Nanobody variants against an ArsR family regulator

The target is an ArsR family transcriptional regulator from Halobacteria, possibly a single domain of it: MGDSEDSDDERDDTGKFTEKYPASAFLDALRNLGGAAGTADVADEIGCPQRTAYHRLSNLRDDGQIDSRQVGGAMLWVVENGG

The starting nanobody, numbered sequentially along the chain rather than by an antibody scheme: QVQLQESGGGLVQAGGSLRLSCAASERTHSPPVYGWFRQGPGKEREFAAAIHWILGDTYYADSVKGRFTISRDNDKNTVYLQMNSLKPDDTAVYYCAARRSARYRDYYKEEDYAYWGQGTQVTVSS

Co-folded model of the target and the binder:
Amino acid sequence: MGDSEDSDDERDDTGKFTEKYPASAFLDALRNLGGAAGTADVADEIGCPQRTAYHRLSNLRDDGQIDSRQVGGAMLWVVENGG
Amino acid sequence: QVQLQESGGGLVQAGGSLRLSCAASERTHSPPVYGWFRQGPGKEREFAAAIHWILGDTYYADSVKGRFTISRDNDKNTVYLQMNSLKPDDTAVYYCAARRSARYRDYYKEEDYAYWGQGTQVTVSS
């Protein structure tokens, strides 16, 4: 039986899905993109659905690890590292 | 635009080992996925290995599993292919390639790779 789907959304329960995309990876993606990026660019960098990237980035923002700002009607996520 | 430059190819005896390097230059950030493809004499180019830059996940063609290891060095912006237990059938031009997006997890599909090196020859003598 072929195992894998190519969709990360069908891996397991949401908990197993969360382990696949650790929060640190989203911070690393933002840094890799130059410190600021939109949700779609972060999702493409990680290889996850945009909705997943949005939720993980929102959690990071709510925890105070990153910020967001509106530029021309688009949301950008920005690394905030104490500085 | 990213430019990819392979090195480390050459002549090696069957059973031997070789490490290929792929340096990415002139980039503000590393592409999210790198792959190695190879084209043997008279054959179509085929997938060998891939790595997700941030997550570190690796992927291999069945023909190289257990013998080849793909890895990366973030500080050098370089991807490696360690090739062990080489066979004459591994003789090929090896190409480094990179994708713009990690979105589609079919990392074996060469049409999804946007950037390509010029290739490095690996010749395995019996």
């Amino acid at each position: 039986m072929g195992d894998s789907e190519d969709s990360d959304d069908e891996r397991d329960d949401t908990g197993k899905f969360t382990e696949k995309y650790p929060a640190s990876a989203f911070l690393d993606a933002l840094r890799n993109l130059g410190g600021a990026a939109g949700t779609a660019d972060v999702a493409d960098e990680i290889g996850c659905p945009q909705r997943t990237a949005y939720h993980r980035l929102s959690n990071l923002r709510d925890d105070g690890q990153i910020d967001s700002r509106q530029v021309g009607g688009a949301m950008l996520w920005v690394v905030e590292n104490g500085g | 635009q990213v430019q990819l430059q392979e090195s480390g190819g050459g002549l090696v005896q069957a059973g031997g080992s070789l490490r290929l390097s792929c340096a990415a230059s002139e980039r503000t950030h590393s592409p999210p996925v790198y792959g190695w493809f190879r084209q043997g004499p008279g054959k179509e180019r085929e997938f060998a290995a891939a790595i997700h830059w941030i997550l570190g996940d690796t992927y291999y063609a069945d023909s190289v599993k257990g013998r080849f290891t793909i890895s990366r060095d973030n500080d050098k912006n370089t991807v490696y292919l360690q090739m062990n237990s080489l066979k004459p059938d591994d003789t090929a031009v090896y190409y480094c390639a990179a994708r713009r997006s990690a979105r589609y997890r079919d990392y074996y599909k060469e049409e999804d790779y946007a950037y390509w090196g010029q290739g490095t020859q690996v010749t395995v003598s019996s």

All structures and effects on binding described here are computational predictions, and none is a measurement.

1. What does p.Ile54Arg do in the nanobody's CDR2, where isoleucine rests against target Ala25, Asp28, Ala29, Glu45 and Ile46? The variant comes out far behind in the prediction, with no reliable placement on the target, so the starting design remains the parent. Despite the acids nearby, this patch probably suits a nonpolar side chain better than a charged one.

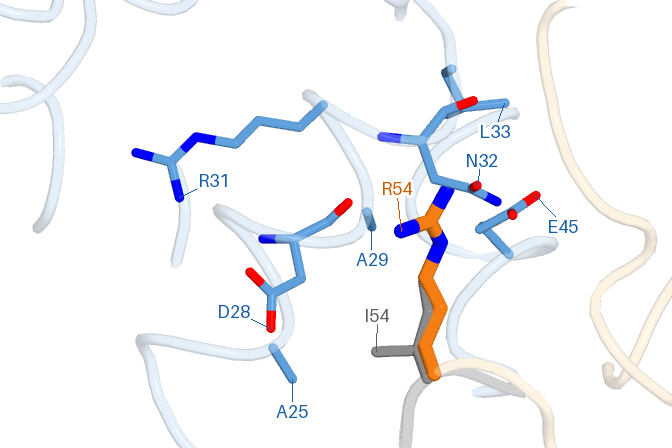
The mutation p.Ile54Arg is laid onto the parent's pose near target Asp28, Ala29 and Glu45, with the old side chain gray, the new one orange and target residues blue. Dashes in these pictures mark polar contacts in a single prediction; only those that persist from model to model count as bonds in the text.

2. How does p.Arg105Asn fare, given that this CDR3 arginine lies near the like charge of target Lys20? The prediction is about level, and the parent stays. Asn105 makes no lasting contact, while the binder's Ser101 gains a hydrogen bond to target Asp44 and its Arg103 meets target Ala43. Any repulsion from Lys20 seems to have cost little.

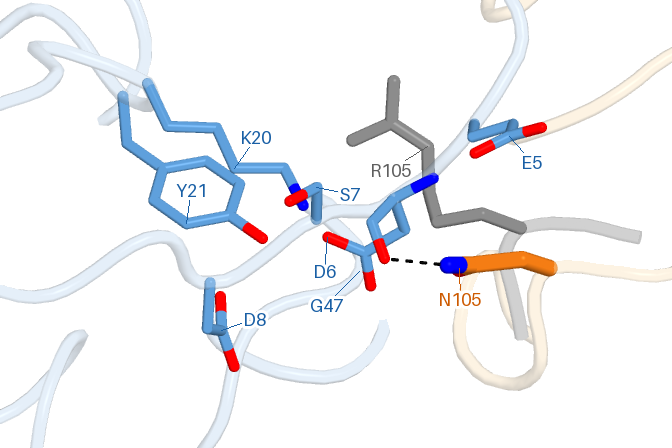
The mutation p.Arg105Asn is shown with target residues including Lys20, Tyr21 and Gly47.

3. What happens with p.Ser30Tyr and p.Ser101Gly together? In the parent, CDR1's Ser30 hydrogen-bonds through its backbone to target Asn32, and CDR3's Ser101 lies against target Asp44. The modelled interface deteriorates sharply, leaving no trustworthy pose, and the pair is dropped. Tyrosine may be too bulky, or glycine may loosen CDR3, but the effects cannot be separated.

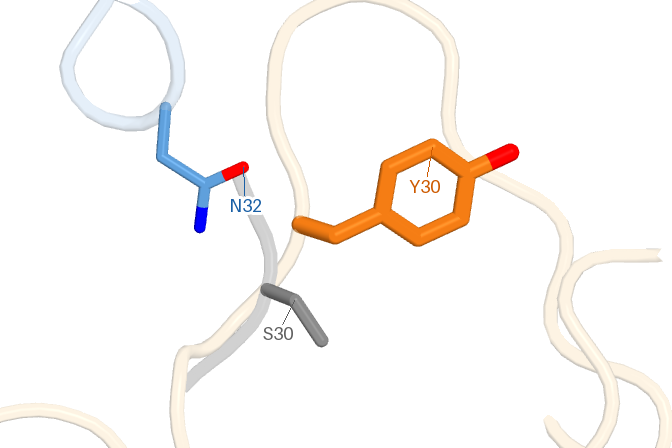
The mutation p.Ser30Tyr is shown beside target Asn32.

4. What about p.Arg105Tyr, which puts an aromatic ring in place of the positive charge near target Lys20? The modelled interface is essentially unchanged, and the parent is retained. Tyr105 leans on Lys20 and hydrogen-bonds to it and to target Tyr21, while the binder's Ser101 again bonds to target Asp44. Since asparagine does as well without touching the target, position 105 appears to matter little in this parent.

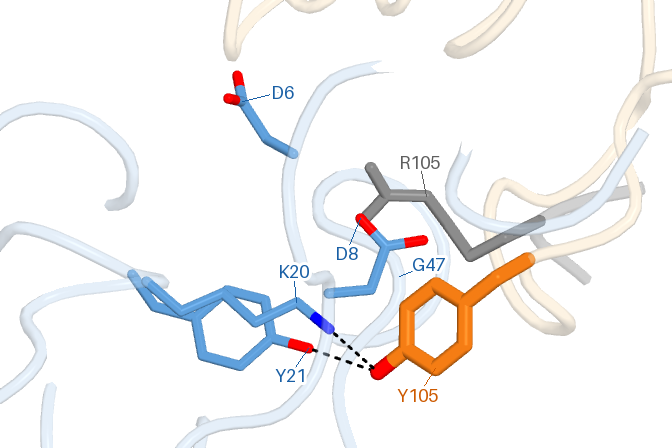
The mutation p.Arg105Tyr is shown with target residues including Lys20 and Tyr21.

5. How do p.His52Arg and p.Ile54Phe combine in CDR2? His52 touches target Ile46 and hydrogen-bonds to its backbone, while Ile54 covers the helical patch around target Ala29. This variant comes out ahead in the prediction and becomes the parent. Arg52 bonds to the backbone of target Gly47 instead, and Phe54 gives up Ala25 but reaches Asn32, keeping Asp28, Ala29, Glu45 and Ile46. The binder's Leu55 picks up target Ile46, and its His29 leaves target Leu33. The ring may fill the patch better, though this variant alone cannot apportion credit.

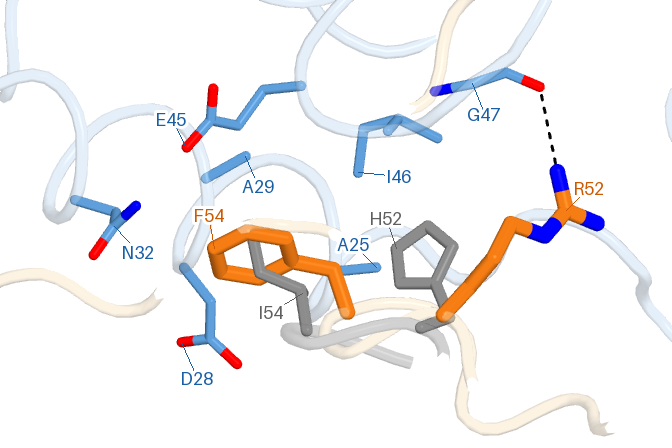
The mutations p.His52Arg and p.Ile54Phe are shown with target residues including Ala29, Asn32, Ile46 and Gly47.

6. What is the effect of p.Ser30Ala, which removes the hydroxyl from a residue whose backbone bonds to target Asn32? The modelled interface deteriorates, so serine stays. Ala30 makes the same backbone bond, leaving the loss unexplained by the contacts. The hydroxyl may help to shape CDR1.

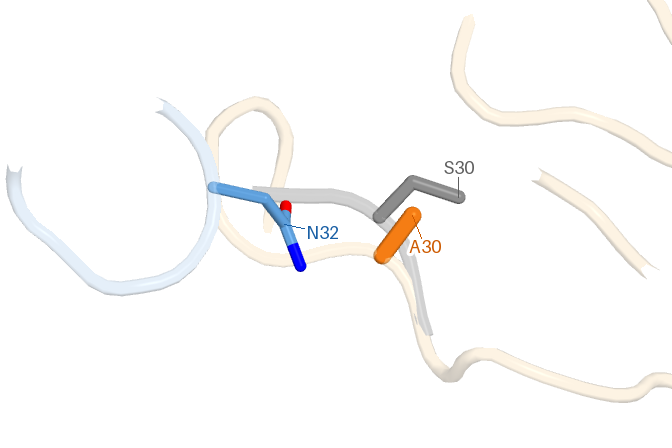
The mutation p.Ser30Ala is shown next to target Asn32.

7. Where does p.Ser101Asp lead, now that this CDR3 serine only grazes target Asp44? The modelled interface improves, and the mutation joins the parent. Asp101 sits more fully against Asp44, but two neighbouring acids would ordinarily repel, so the contact does not readily explain the gain. The aspartate might steady the arginine-rich CDR3 loop.

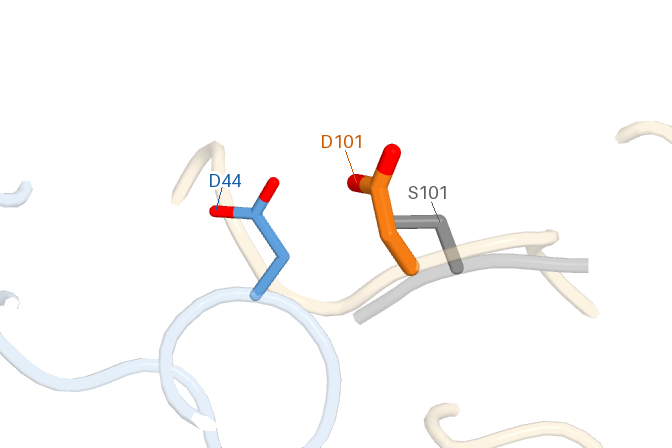
The mutation p.Ser101Asp is shown beside target Asp44.

8. What follows from p.Ala102His, at the CDR3 residue whose backbone hydrogen-bonds to the backbone of target Asp44? The variant falls far behind in the prediction and is discarded. No dependable pose emerges. A bond between backbones requires the chains to come close, which probably leaves room for a methyl group but not for a histidine ring.

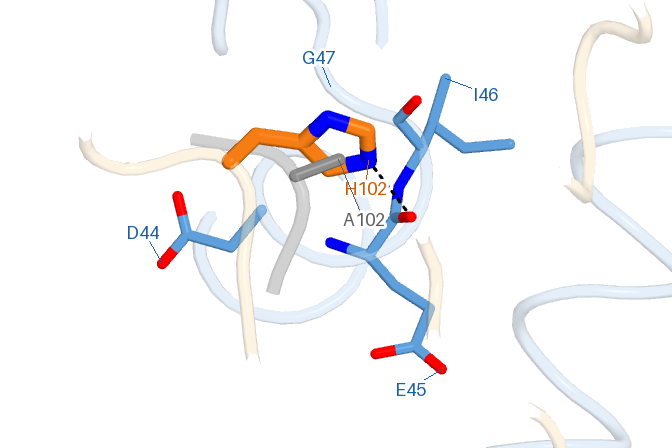
The mutation p.Ala102His is shown with target Asp44, Glu45, Ile46 and Gly47.

9. What if p.Phe54Ile restores the original residue, replacing the ring that touches target Asp28, Ala29, Asn32, Glu45 and Ile46? In the prediction this variant comes out behind, and phenylalanine is kept. Ile54 regains Ala25 but loses Glu45 and Ile46, and the binder's Arg103 no longer rests on target Asp44. With Arg52 held constant, the comparison shows that Phe54 itself contributes, probably by spanning the patch more completely.

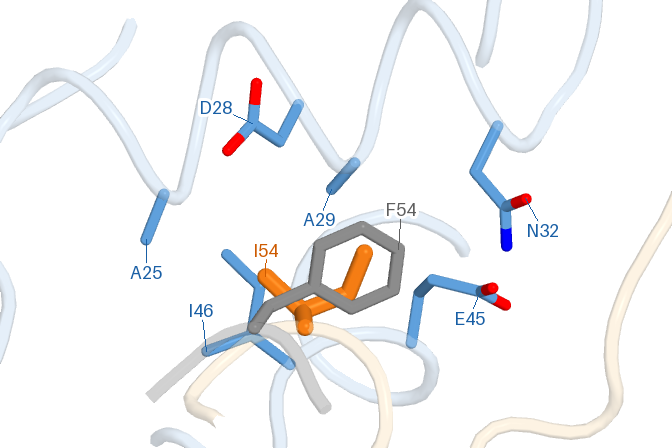
The mutation p.Phe54Ile is shown with target Ala25, Asp28, Ala29, Asn32, Glu45 and Ile46.

10. How does CDR3 respond to p.Arg100Asn with p.Arg103Asn? Arg100 only brushes target Glu45, whereas Arg103 lies on target Asp44 and forms a salt bridge with it. The modelled interface deteriorates, and both arginines remain. Asn100 is just as peripheral, while Asn103 hydrogen-bonds to Asp44 and to the backbones of target Ala43 and Cys48, and touches Gly47. These neutral contacts may not make up for lost positive charge against an acidic surface, though either mutation could be responsible.

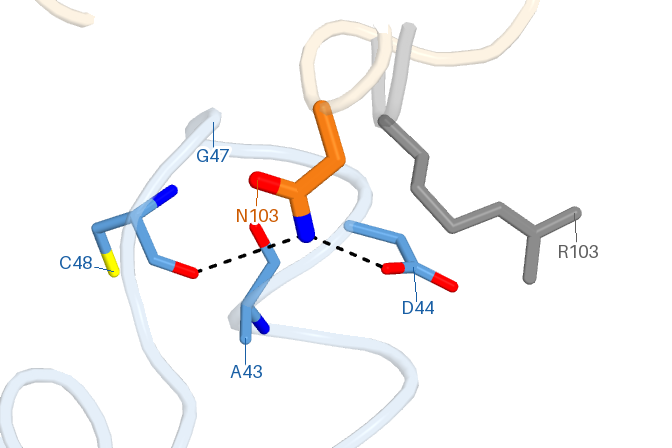
The mutation p.Arg103Asn is shown with target Ala43, Asp44, Gly47 and Cys48.

11. And what of p.Arg100Gly alone, at that arginine with only a glancing contact to target Glu45? It comes out behind the parent in the prediction and is not adopted. Gly100 has the same marginal contact, so the contacts offer no explanation. Arg100 may supply longer-range attraction or support the loop, and its removal could also account for some of the previous variant's loss.

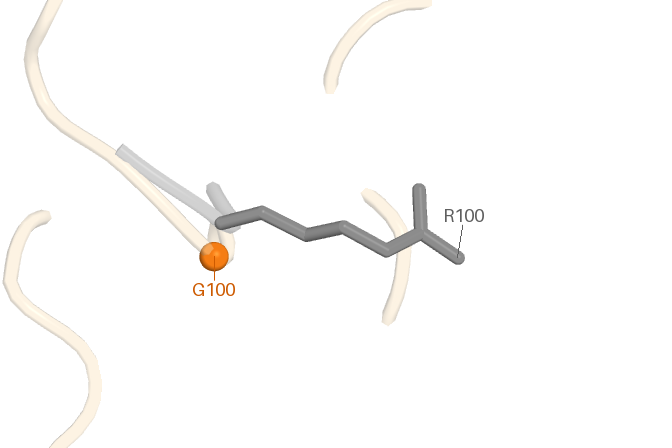
The mutation p.Arg100Gly is shown, with no target residue close enough to be drawn.

12. What does p.His29Tyr change in CDR1, where histidine sits against target Asn32? The modelled interface improves, making this variant the parent. Tyr29 has the same partner, so no new contact accounts for the result. Its larger ring may simply cover the asparagine better.

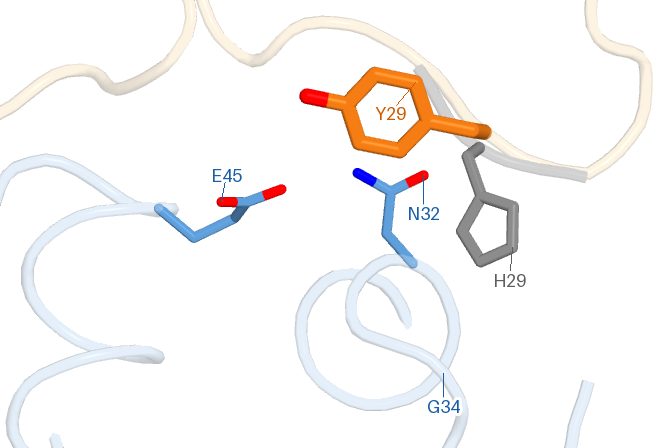
The mutation p.His29Tyr is shown with target Asn32, Gly34 and Glu45.

13. How do p.Arg103Trp and p.Arg105Tyr work out as a pair? By now, the binder's Arg103 rests on target Asp44 and its Arg105 hydrogen-bonds to the backbone of target Gly47. The prediction puts the variant far behind, without a credible pose, and the parent stands. Tryptophan's bulk or the loss of positive charge could be the cause. Tyr105 was harmless earlier, but Arg105 had a different role then, so neither mutation can be cleared.

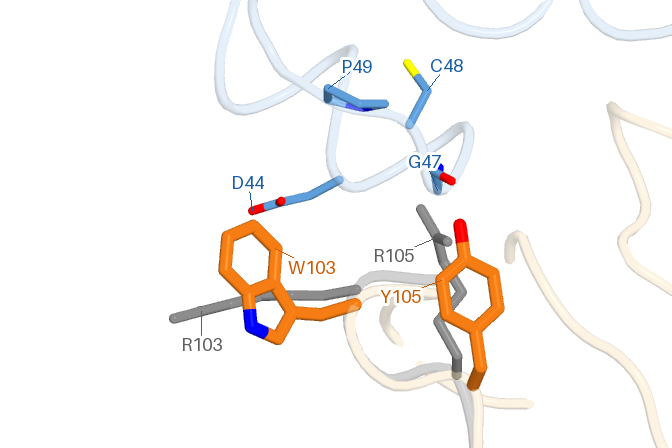
The mutations p.Arg103Trp and p.Arg105Tyr are laid onto the parent's pose near target Asp44, Gly47, Cys48 and Pro49.

14. What comes of p.Ser30Thr plus p.Asp101Lys, where the serine's backbone bonds to target Asn32 and the aspartate adjoins target Asp44? The modelled interface deteriorates, and neither mutation is carried forward. Thr30 preserves the backbone bond, and Lys101 stays against Asp44 and adds a salt bridge, so the contacts do not reveal the problem. Threonine's branch may disturb CDR1, or lysine may unsettle an already positive CDR3. An added salt bridge does not guarantee a predicted gain.

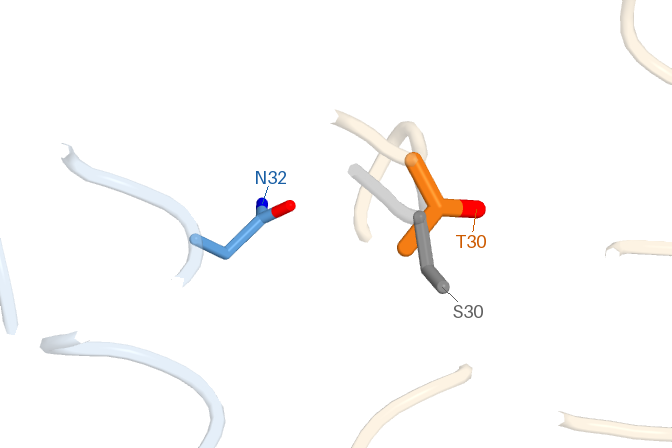
The mutation p.Ser30Thr is shown beside target Asn32.

15. What is the result of p.Pro32Ile, at the CDR1 proline that lies against target Glu45? This variant comes out far behind in the prediction, with no convincing placement, and proline stays. Both residues are nonpolar, so the likelier issue is shape: proline's compact ring restrains the backbone, while isoleucine frees it and projects a branched side chain.

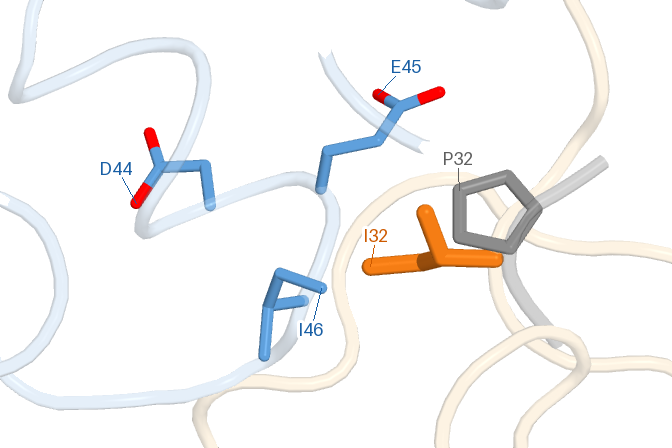
The mutation p.Pro32Ile is laid onto the parent's pose near target Asp44, Glu45 and Ile46.

16. What does p.Phe54Asn do, putting a small amide where the ring spans target Asp28, Ala29, Asn32, Glu45 and Ile46? The modelled interface deteriorates severely, no reliable pose is found, and the parent is unchanged. Together with the arginine and isoleucine variants, this suggests that the site needs nonpolar surface and benefits from a broad ring.

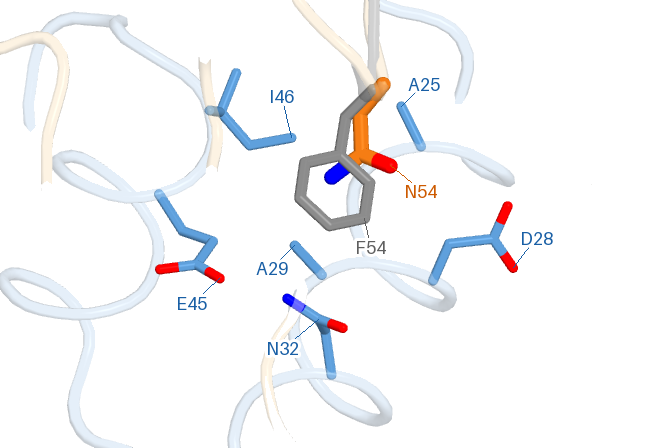
The mutation p.Phe54Asn is laid onto the parent's pose among target residues including Ala29, Asn32, Glu45 and Ile46.

The best design overall is variant 12, which carries p.His29Tyr, p.His52Arg, p.Ile54Phe and p.Ser101Asp. It comes out far ahead of the starting nanobody in the prediction, although its modelled interface is only moderately certain.

Its sequence is: QVQLQESGGGLVQAGGSLRLSCAASERTYSPPVYGWFRQGPGKEREFAAAIRWFLGDTYYADSVKGRFTISRDNDKNTVYLQMNSLKPDDTAVYYCAARRDARYRDYYKEEDYAYWGQGTQVTVSS

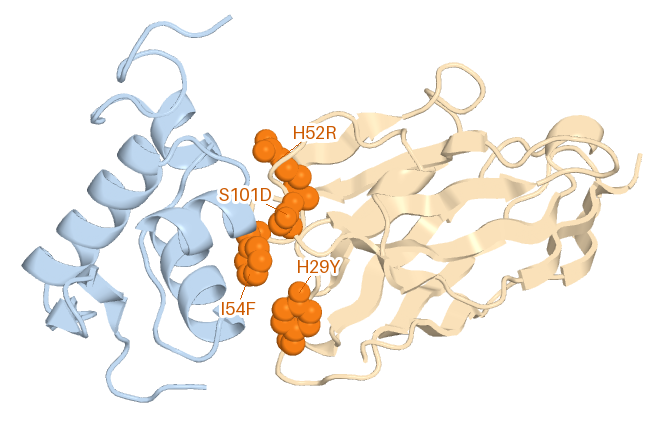
The whole final complex is shown with the target pale blue, the binder pale orange and the side chains that differ from the start as orange spheres.

Against this target, the predictions favor a nonpolar aromatic residue at binder position 54, covering the helical patch of target Asp28, Ala29, Asn32, Glu45 and Ile46. Phenylalanine does better than isoleucine, and charged or polar replacements do very badly. Nearby, binder Leu55 meets target Tyr21 and Ile46, and binder Arg52 reaches the backbone of target Gly47, though neither was tested alone. In CDR1, the predictions favor Tyr29 and Ser30 against target Asn32, and the rigid Pro32 against target Glu45.

Around target Asp44, they favor a small Ala102 that lets the backbones meet, with aspartate at binder position 101 despite the like charge. Arg100 is worth keeping, and so, on evidence from paired mutations only, is Arg103. Position 105 is tolerant in the starting design but may be less so once it contacts Gly47. The changes to avoid are polarity at 54, bulk at 102, replacement of Ser30 or Pro32, and stripping arginines from CDR3.